# Editing a minibinder against a MazG domain protein

The starting design is an 86-residue minibinder with four helices. Its target is a MazG nucleotide pyrophosphohydrolase domain-containing protein from Agrobacterium vitis.

Target sequence: MVKISEDDTVPSIQAKIVDFCRGFEFDADIASRFLELQSEVGELAKEALRRTDYGKRRFSPSVEWENELGDILFSLVCLANQSATDLASALSNALEKYEDRWEKKGSISSDSD

Starting design: GLKEIVYKLAEIMAELFSLPFNDEDALELAKIQYKFKEKLHEAFGDDYKILFRRSNYSDEDREELMEIVKDFIEDLYDLYEKIKNR

Folding the sequences together gives this model.
Amino acid sequence: MVKISEDDTVPSIQAKIVDFCRGFEFDADIASRFLELQSEVGELAKEALRRTDYGKRRFSPSVEWENELGDILFSLVCLANQSATDLASALSNALEKYEDRWEKKGSISSDSD
Amino acid sequence: GLKEIVYKLAEIMAELFSLPFNDEDALELAKIQYKFKEKLHEAFGDDYKILFRRSNYSDEDREELMEIVKDFIEDLYDLYEKIKNR
Repeated sequence: MVKISEDDTVPSIQAKIVDFCRGFEFDADIASRFLELQSEVGELAKEALRRTDYGKRRFSPSVEWENELGDILFSLVCLANQSATDLASALSNALEKYEDRWEKKGSISSDSD
Repeated sequence: GLKEIVYKLAEIMAELFSLPFNDEDALELAKIQYKFKEKLHEAFGDDYKILFRRSNYSDEDREELMEIVKDFIEDLYDLYEKIKNR
């Protein structure tokens, strides 16, 4: 039904997810969207632990890992749409911030003293 | 209510992520997040994500969800205390 292709942009993906959520009546508020995102991170954590034997082995991805990344992206897009957030702009701002920190400290992490 | 508890969860996460993590802390966080999803799965079954996507909680589901989120907050707070007091 809804398909994402290599020709999609971030805005077009956001628009497609709006239509998908409308069709399935996925109309949760921000708090429920946050809980959903947290549960998806839990699923990813499960795969990270399983694929490394709880940190004892080198990570190797799986179909389950791939599927969970898709679920996380869906959840993130839903959260962005619910808050009227333009993800392309938000990502551009984040990249600009990371570039500035790299030039000042040689790292991408937040300033800390 | 449920909204208040969810915003408390957001608060502890913001506080926790402001602290310096070592590899052991990151592993512990992953275990806490896995435990949270396991409790959701155990309580609500394979379709638990629909509850979040429609926010259509029965009173029983809302109460159980609140307890699971409270447990998650406790685990995060314990990790926060551990790192902060190191």

The binder sits mainly along the target helix that includes Ala31 through Leu49. Its first and fourth helices meet the hydrophobic patch around target Phe34 and Leu35, its second reaches target Leu49 and Tyr54, and its third faces target Glu36, Glu40 and the loop around Phe26.

All structures and binding effects here are computed predictions, not measurements. Each mutant is made by editing the binder that is the running best, and is compared with it.

## 1. Arg54Lys

Problem: Binder Arg54, in helix 3, hydrogen-bonds to the backbone of target Phe24. May I ask whether Arg54Lys is bad news for binding?

Solution: No, the prediction is neither good nor bad, and the starting design stays the running best. Lysine gives up the hydrogen bond and rests against target Phe26, while binder Leu65 loses contact with target Leu35. The hydrogen bond appears replaceable.

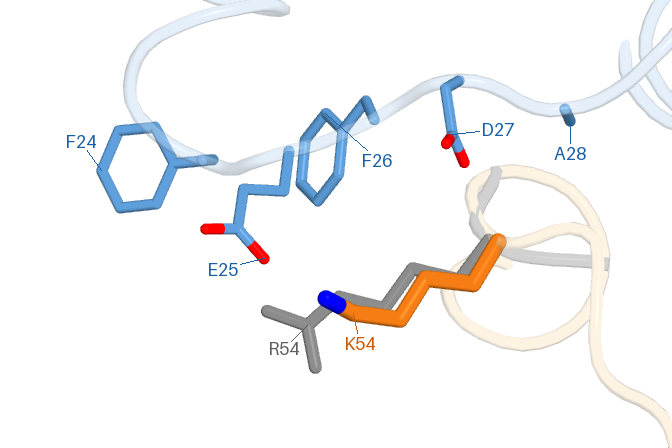
Arg54Lys beside target Phe24 and Phe26, with the old side chain gray, the new one orange and target residues blue. In every panel, a dashed line is a polar contact in that particular model; only those that persist from model to model count as bonds in the text.

## 2. Phe52Leu

Problem: Binder Phe52, in helix 3, lies against target Leu35 and Glu36. Does Phe52Leu cost us anything in binding?

Solution: No, it gains predicted binding and becomes the running best. Leucine touches the same partners, although binder Leu40 leaves target Ser39 and binder Ser55 loses its hydrogen bond to target Ser32. The contacts do not explain the gain; perhaps a smaller hydrophobic side chain fits more easily against the target helix.

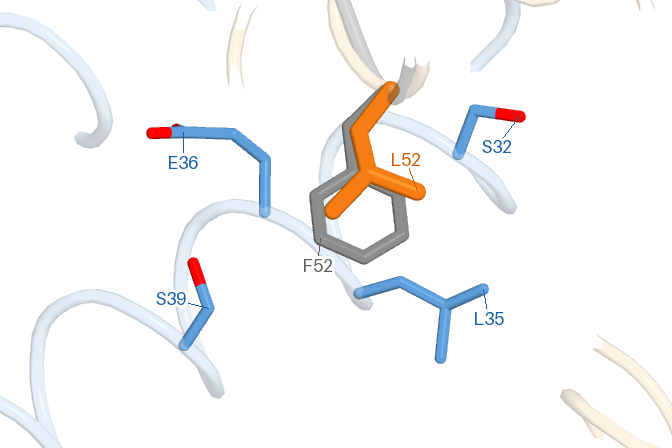
Phe52Leu with target Ser32, Leu35, Glu36 and Ser39.

## 3. Phe72Tyr

Problem: Binder Phe72, in helix 4, only grazes target Gln38. What is the effect of Phe72Tyr on binding?

Solution: Neutral, as modelled, so the edit is set aside. The added hydroxyl hydrogen-bonds to target Gln38, but such a bond may merely replace those the groups would make with water.

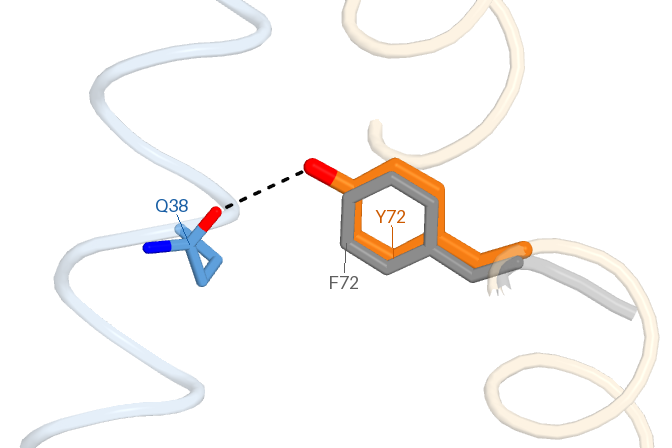
Phe72Tyr next to target Gln38.

## 4. Arg54Tyr

Problem: Binder Arg54 still hydrogen-bonds to the backbone of target Phe24. If you don't mind my asking, is Arg54Tyr bad news for binding?

Solution: Yes, it is predicted to be bad news, and arginine stays. Tyrosine keeps the hydrogen bond and adds contact with target Phe26, so contacts alone do not account for the loss. Since lysine is tolerated, the position may prefer a flexible, positive side chain near target Glu25 and Asp27.

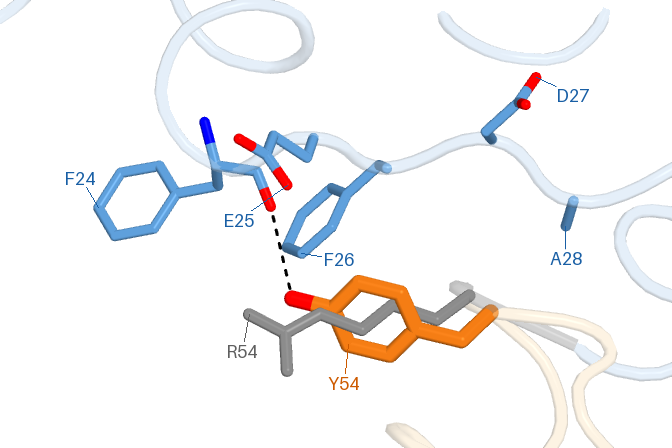
Arg54Tyr beside target residues Phe24 through Ala28.

## 5. Phe36Leu

Problem: Binder Phe36, in helix 2, rests on target Gln38 and Ser39. Does Phe36Leu cost us any binding?

Solution: Yes, predicted binding is lost, and the edit is dropped. Leucine reaches target Gln38 but not Ser39. Binder Val6 also loses target Leu35, and target Glu43 switches its salt bridge from binder Lys37 to binder Lys49. The aromatic ring probably fills space that leucine cannot, so the swap that helps at position 52 does not transfer here.

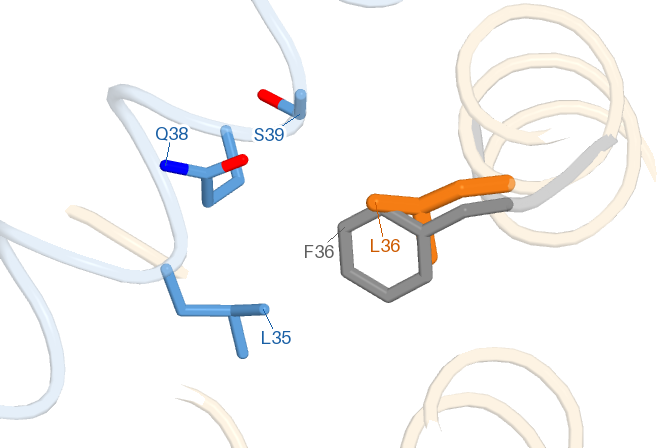
Phe36Leu with target Leu35, Gln38 and Ser39.

## 6. Lys3Arg + Tyr7Arg + Phe36Met + Leu65Phe

Problem: In helix 1, binder Lys3 forms a salt bridge with target Asp29, and binder Tyr7 brushes target Ala31. Binder Phe36 meets target Gln38 and Ser39, and binder Leu65, in helix 4, meets target Leu35. How does Lys3Arg + Tyr7Arg + Phe36Met + Leu65Phe affect binding?

Solution: Negatively, and by a large predicted margin, so the running best stands. The mutant cannot be placed reliably on the target. Losing the ring at 36 or crowding target Leu35 could contribute, but no single edit can be blamed.

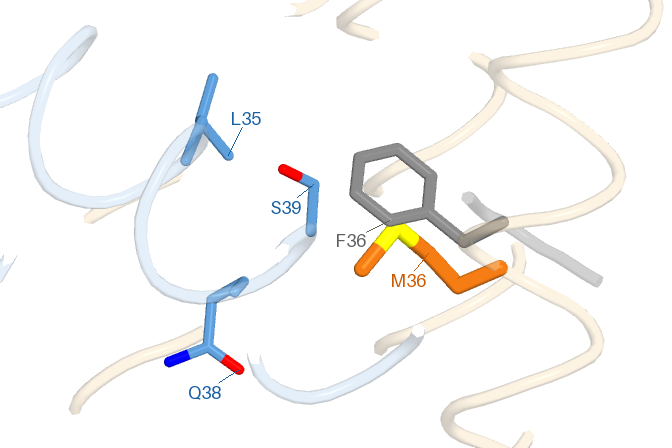
The Phe36Met edit near target Leu35, Gln38 and Ser39.

## 7. Lys49Asn

Problem: Binder Lys49, in helix 3, lies along target Glu40 and forms salt bridges with it and target Asp71. May I ask whether Lys49Asn is bad news for binding?

Solution: Yes, the computed news is bad, and lysine stays. Asparagine makes only glancing contact with target Glu36 and Glu40. Short and uncharged, it cannot form salt bridges, which likely makes it a poorer match for this acidic patch.

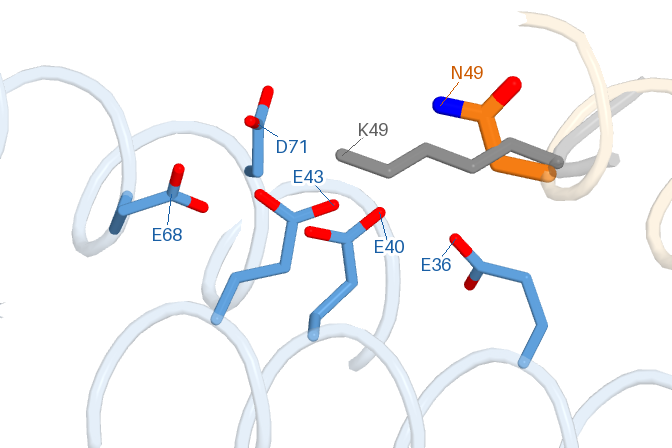
Lys49Asn among target Glu36, Glu40, Glu43, Glu68 and Asp71.

## 8. Arg53Pro

Problem: Binder Arg53, in helix 3, presses against target Phe26, Glu36 and Phe74 and forms salt bridges with target Glu36 and Glu40. Its backbone hydrogen-bonds to that of target Asp27 and Ala28. Does Arg53Pro cost us anything in binding?

Solution: Yes, a great deal of predicted binding is lost, and the edit is discarded. No dependable bound arrangement emerges. Proline removes both the charge and the long side chain, and it may also distort the backbone that pairs with the target loop.

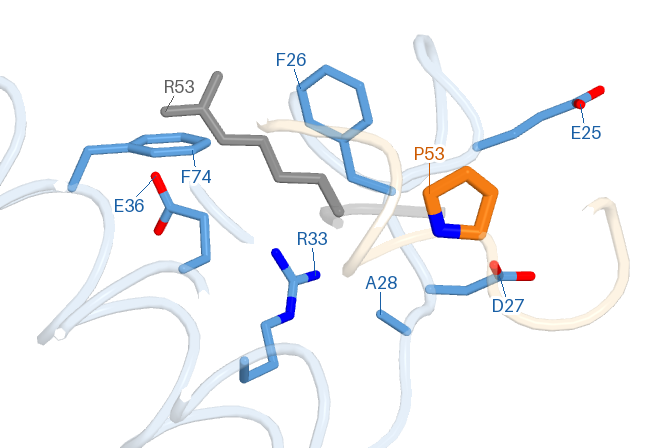
Arg53Pro laid onto the earlier design's pose, near target Phe26, Asp27, Ala28, Glu36 and Phe74.

## 9. Lys37Pro

Problem: Binder Lys37, in helix 2, touches target Gly42 and Glu43, forming a salt bridge with the latter while lying near the positive target Lys46. What is the effect of Lys37Pro on binding?

Solution: Positive, by prediction, and this mutant becomes the running best. Proline nestles against target Ser39, Gly42 and Glu43, and binder Val6 gains contact with target Phe34. A compact ring probably suits the space over glycine, and relief from repulsion by target Lys46 may offset the lost salt bridge. Proline often disrupts helices, but its effect depends on the site.

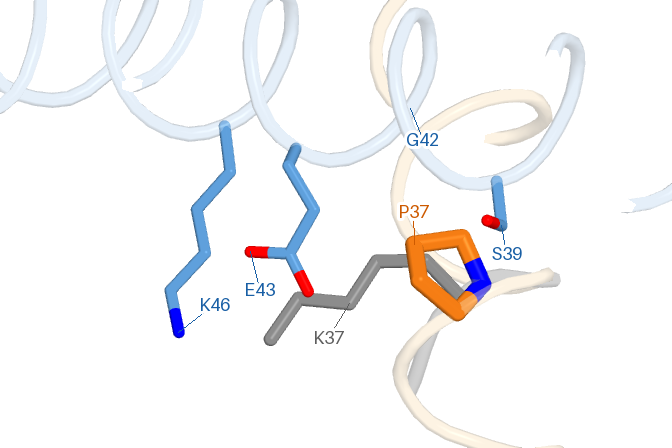
Lys37Pro with target Ser39, Gly42, Glu43 and Lys46.

## 10. Leu27Ile + Tyr34Arg + Arg54Lys + Phe72Tyr

Problem: In helix 2, binder Leu27 touches target Tyr54 and binder Tyr34 touches target Lys46. Binder Arg54 bonds to the backbone of target Phe24, and binder Phe72 grazes target Gln38. Might I ask whether Leu27Ile + Tyr34Arg + Arg54Lys + Phe72Tyr is bad news for binding?

Solution: No, it is good news in the prediction, and all four edits carry forward. Binder Ile27 contacts target Leu49 and Tyr54. Binder Arg34 lies along target Lys46 and Leu49 and hydrogen-bonds to target Tyr54. Binder Lys54 meets target Phe26, while binder Tyr72 only skims target Gln38. Those last two edits are neutral alone on earlier designs, which suggests that the helix 2 pair contributes, though no mutant isolates it.

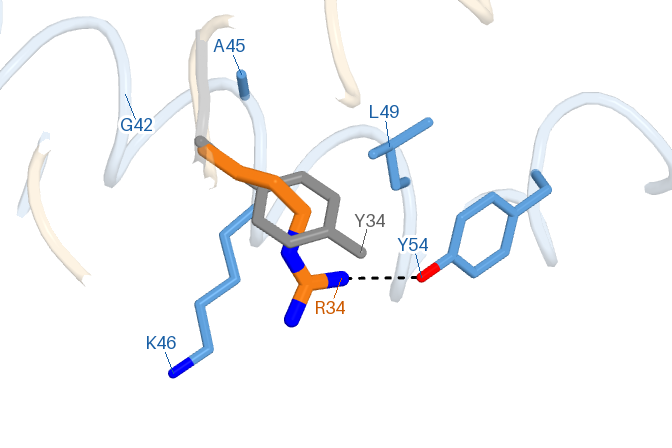
The Tyr34Arg edit with target Lys46, Leu49 and Tyr54.

## 11. Glu15Lys

Problem: Binder Glu15, in helix 1, has no lasting contact with the target. Does Glu15Lys cost us any binding?

Solution: No cost; modelled binding holds, and the running best is unchanged. Lysine finds no steady partner either, so the charge reversal is probably too remote to matter.

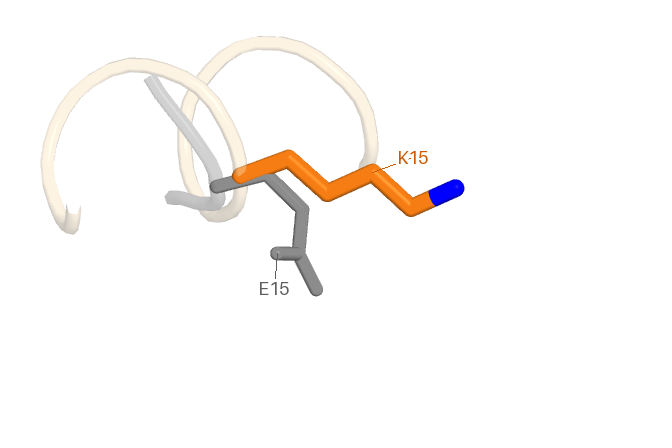
Glu15Lys, with no target residue close enough to draw.

## 12. Lys3Ala

Problem: In the running best, binder Lys3 just brushes target Ala31. What is the effect of Lys3Ala on binding?

Solution: Neutral, as computed, and the edit is not kept. Alanine makes the same light contact, suggesting that lysine's length and charge add little here.

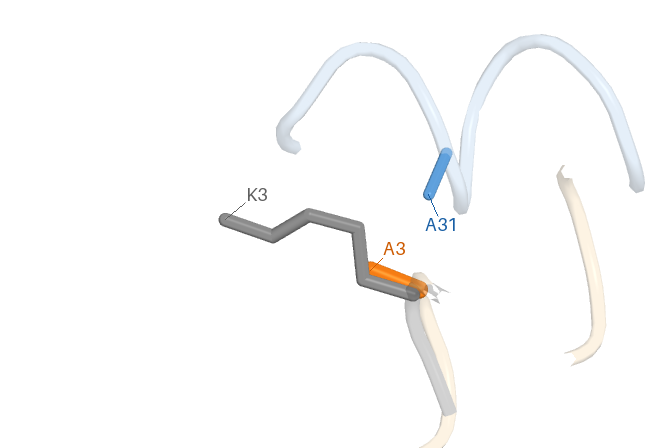
Lys3Ala beside target Ala31.

## 13. Ala10Trp + Phe36Ser + Leu52Ser + Val69Ala

Problem: Binder Ala10, in helix 1, sits against target Phe34. Binder Phe36, Leu52 and Val69 (helix 4) all touch target Leu35; the first also meets target Gln38 and Ser39, and the second target Glu36. May I ask whether Ala10Trp + Phe36Ser + Leu52Ser + Val69Ala is bad news for binding?

Solution: Yes, the predicted news is very bad, and the edits are dropped. The binder's placement is too uncertain to read contacts. Stripping hydrophobic cover from target Leu35 and forcing tryptophan against target Phe34 are both plausible causes, which this mutant cannot separate.

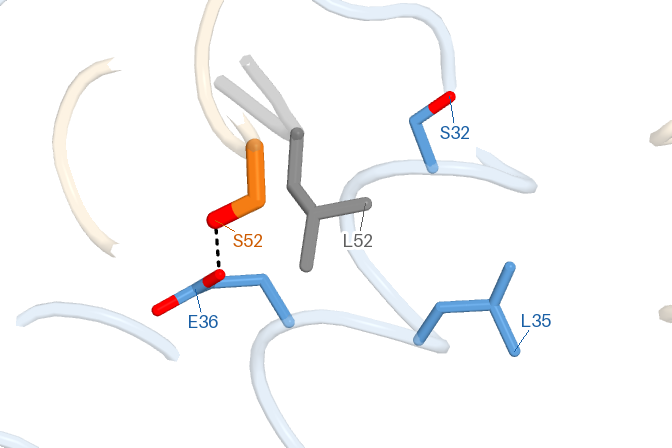
The Leu52Ser edit near target Ser32, Leu35 and Glu36.

## 14. Lys8Arg + Ile12Gln + Phe21Met + Leu51Met

Problem: Binder Lys8 and Ile12 in helix 1, Phe21 in a loop and Leu51 in helix 3 all lack consistent target contacts. Does Lys8Arg + Ile12Gln + Phe21Met + Leu51Met cost us anything in binding?

Solution: No, it gains computed binding and becomes the running best. None of the new side chains steadily engages the target, and binder Lys49 loses its salt bridge to target Asp71. The contacts leave the gain unexplained, though an effect on the binder's own fold is possible.

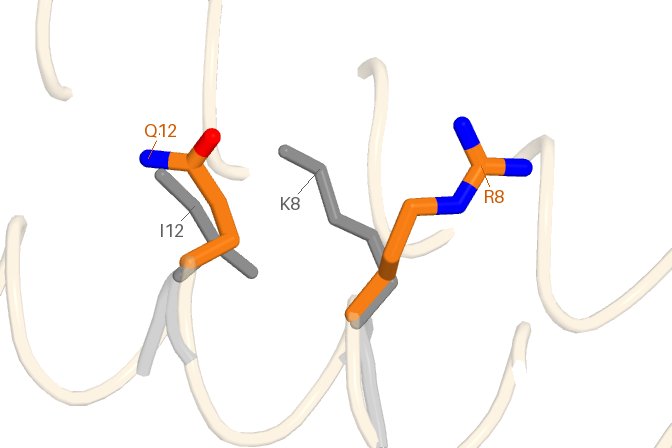
Lys8Arg + Ile12Gln, with no target residue near enough to show.

## 15. Ala43Ser

Problem: Binder Ala43, in helix 2, has no regular target partner. What is the effect of Ala43Ser on binding?

Solution: Neutral, by prediction, so alanine stays. Serine also lacks a partner on the target, and its small hydroxyl presumably changes little.

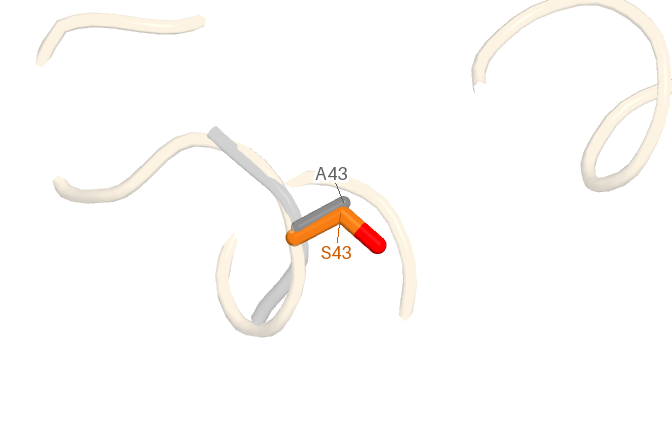
Ala43Ser, with no target residue within drawing range.

## 16. Glu64Lys

Problem: Binder Glu64, in helix 4, makes no persistent target contact. If you don't mind, is Glu64Lys bad news for binding?

Solution: No, it is expected to be neither good nor bad, and the running best stands. Lysine forms no stable contact either, which likely explains why either charge is tolerated.

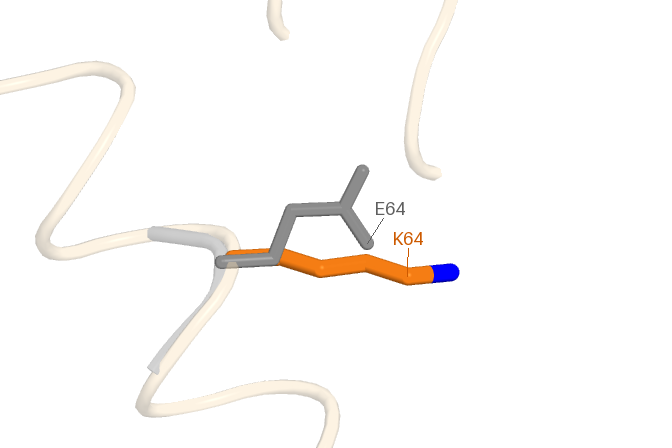
Glu64Lys, with no target residue close enough to appear.

## The final design and what the target favors

The overall best is mutant 14, which accumulates the edits of mutants 2, 9, 10 and 14. Its predicted binding is far better than the starting design's, and its interface is modelled with confidence.

Final design: GLKEIVYRLAEQMAELFSLPMNDEDAIELAKIQRKFPEKLHEAFGDDYKIMLRKSNYSDEDREELMEIVKDYIEDLYDLYEKIKNR

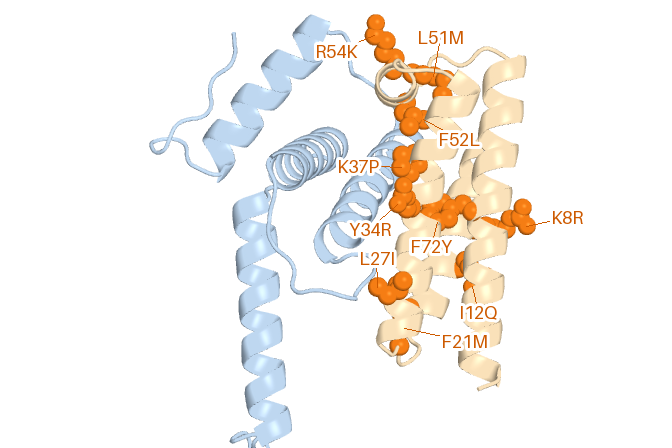
The whole final complex, with the target pale blue, the binder pale orange and side chains that differ from the start as orange spheres.

The predictions favor hydrophobic cover for target Phe34 and Leu35. Binder Val6, Leu9, Ala10 and Met13 surround the former, and binder Val6, Phe36, Leu52, Leu65 and Val69 the latter. Size matters locally: phenylalanine is preferred to leucine at binder position 36, and the reverse holds at 52.

Facing target Glu36 and Glu40, they favor long, positive side chains, namely binder Lys49 and Arg53, with either lysine or arginine at neighboring position 54. Over target Gly42, they prefer the compact binder Pro37 to lysine. Binder Ile27 and Arg34 cover target Leu49 and Tyr54, although their support comes only from a combined mutant.

The predictions argue against asparagine at binder position 49, proline at 53, tyrosine at 54, and reshaping several hydrophobic contacts at once. Single edits at or beyond the edge of the interface make little predicted difference, so the priority is a close hydrophobic fit along the target helix, with positive charge facing its acidic patch.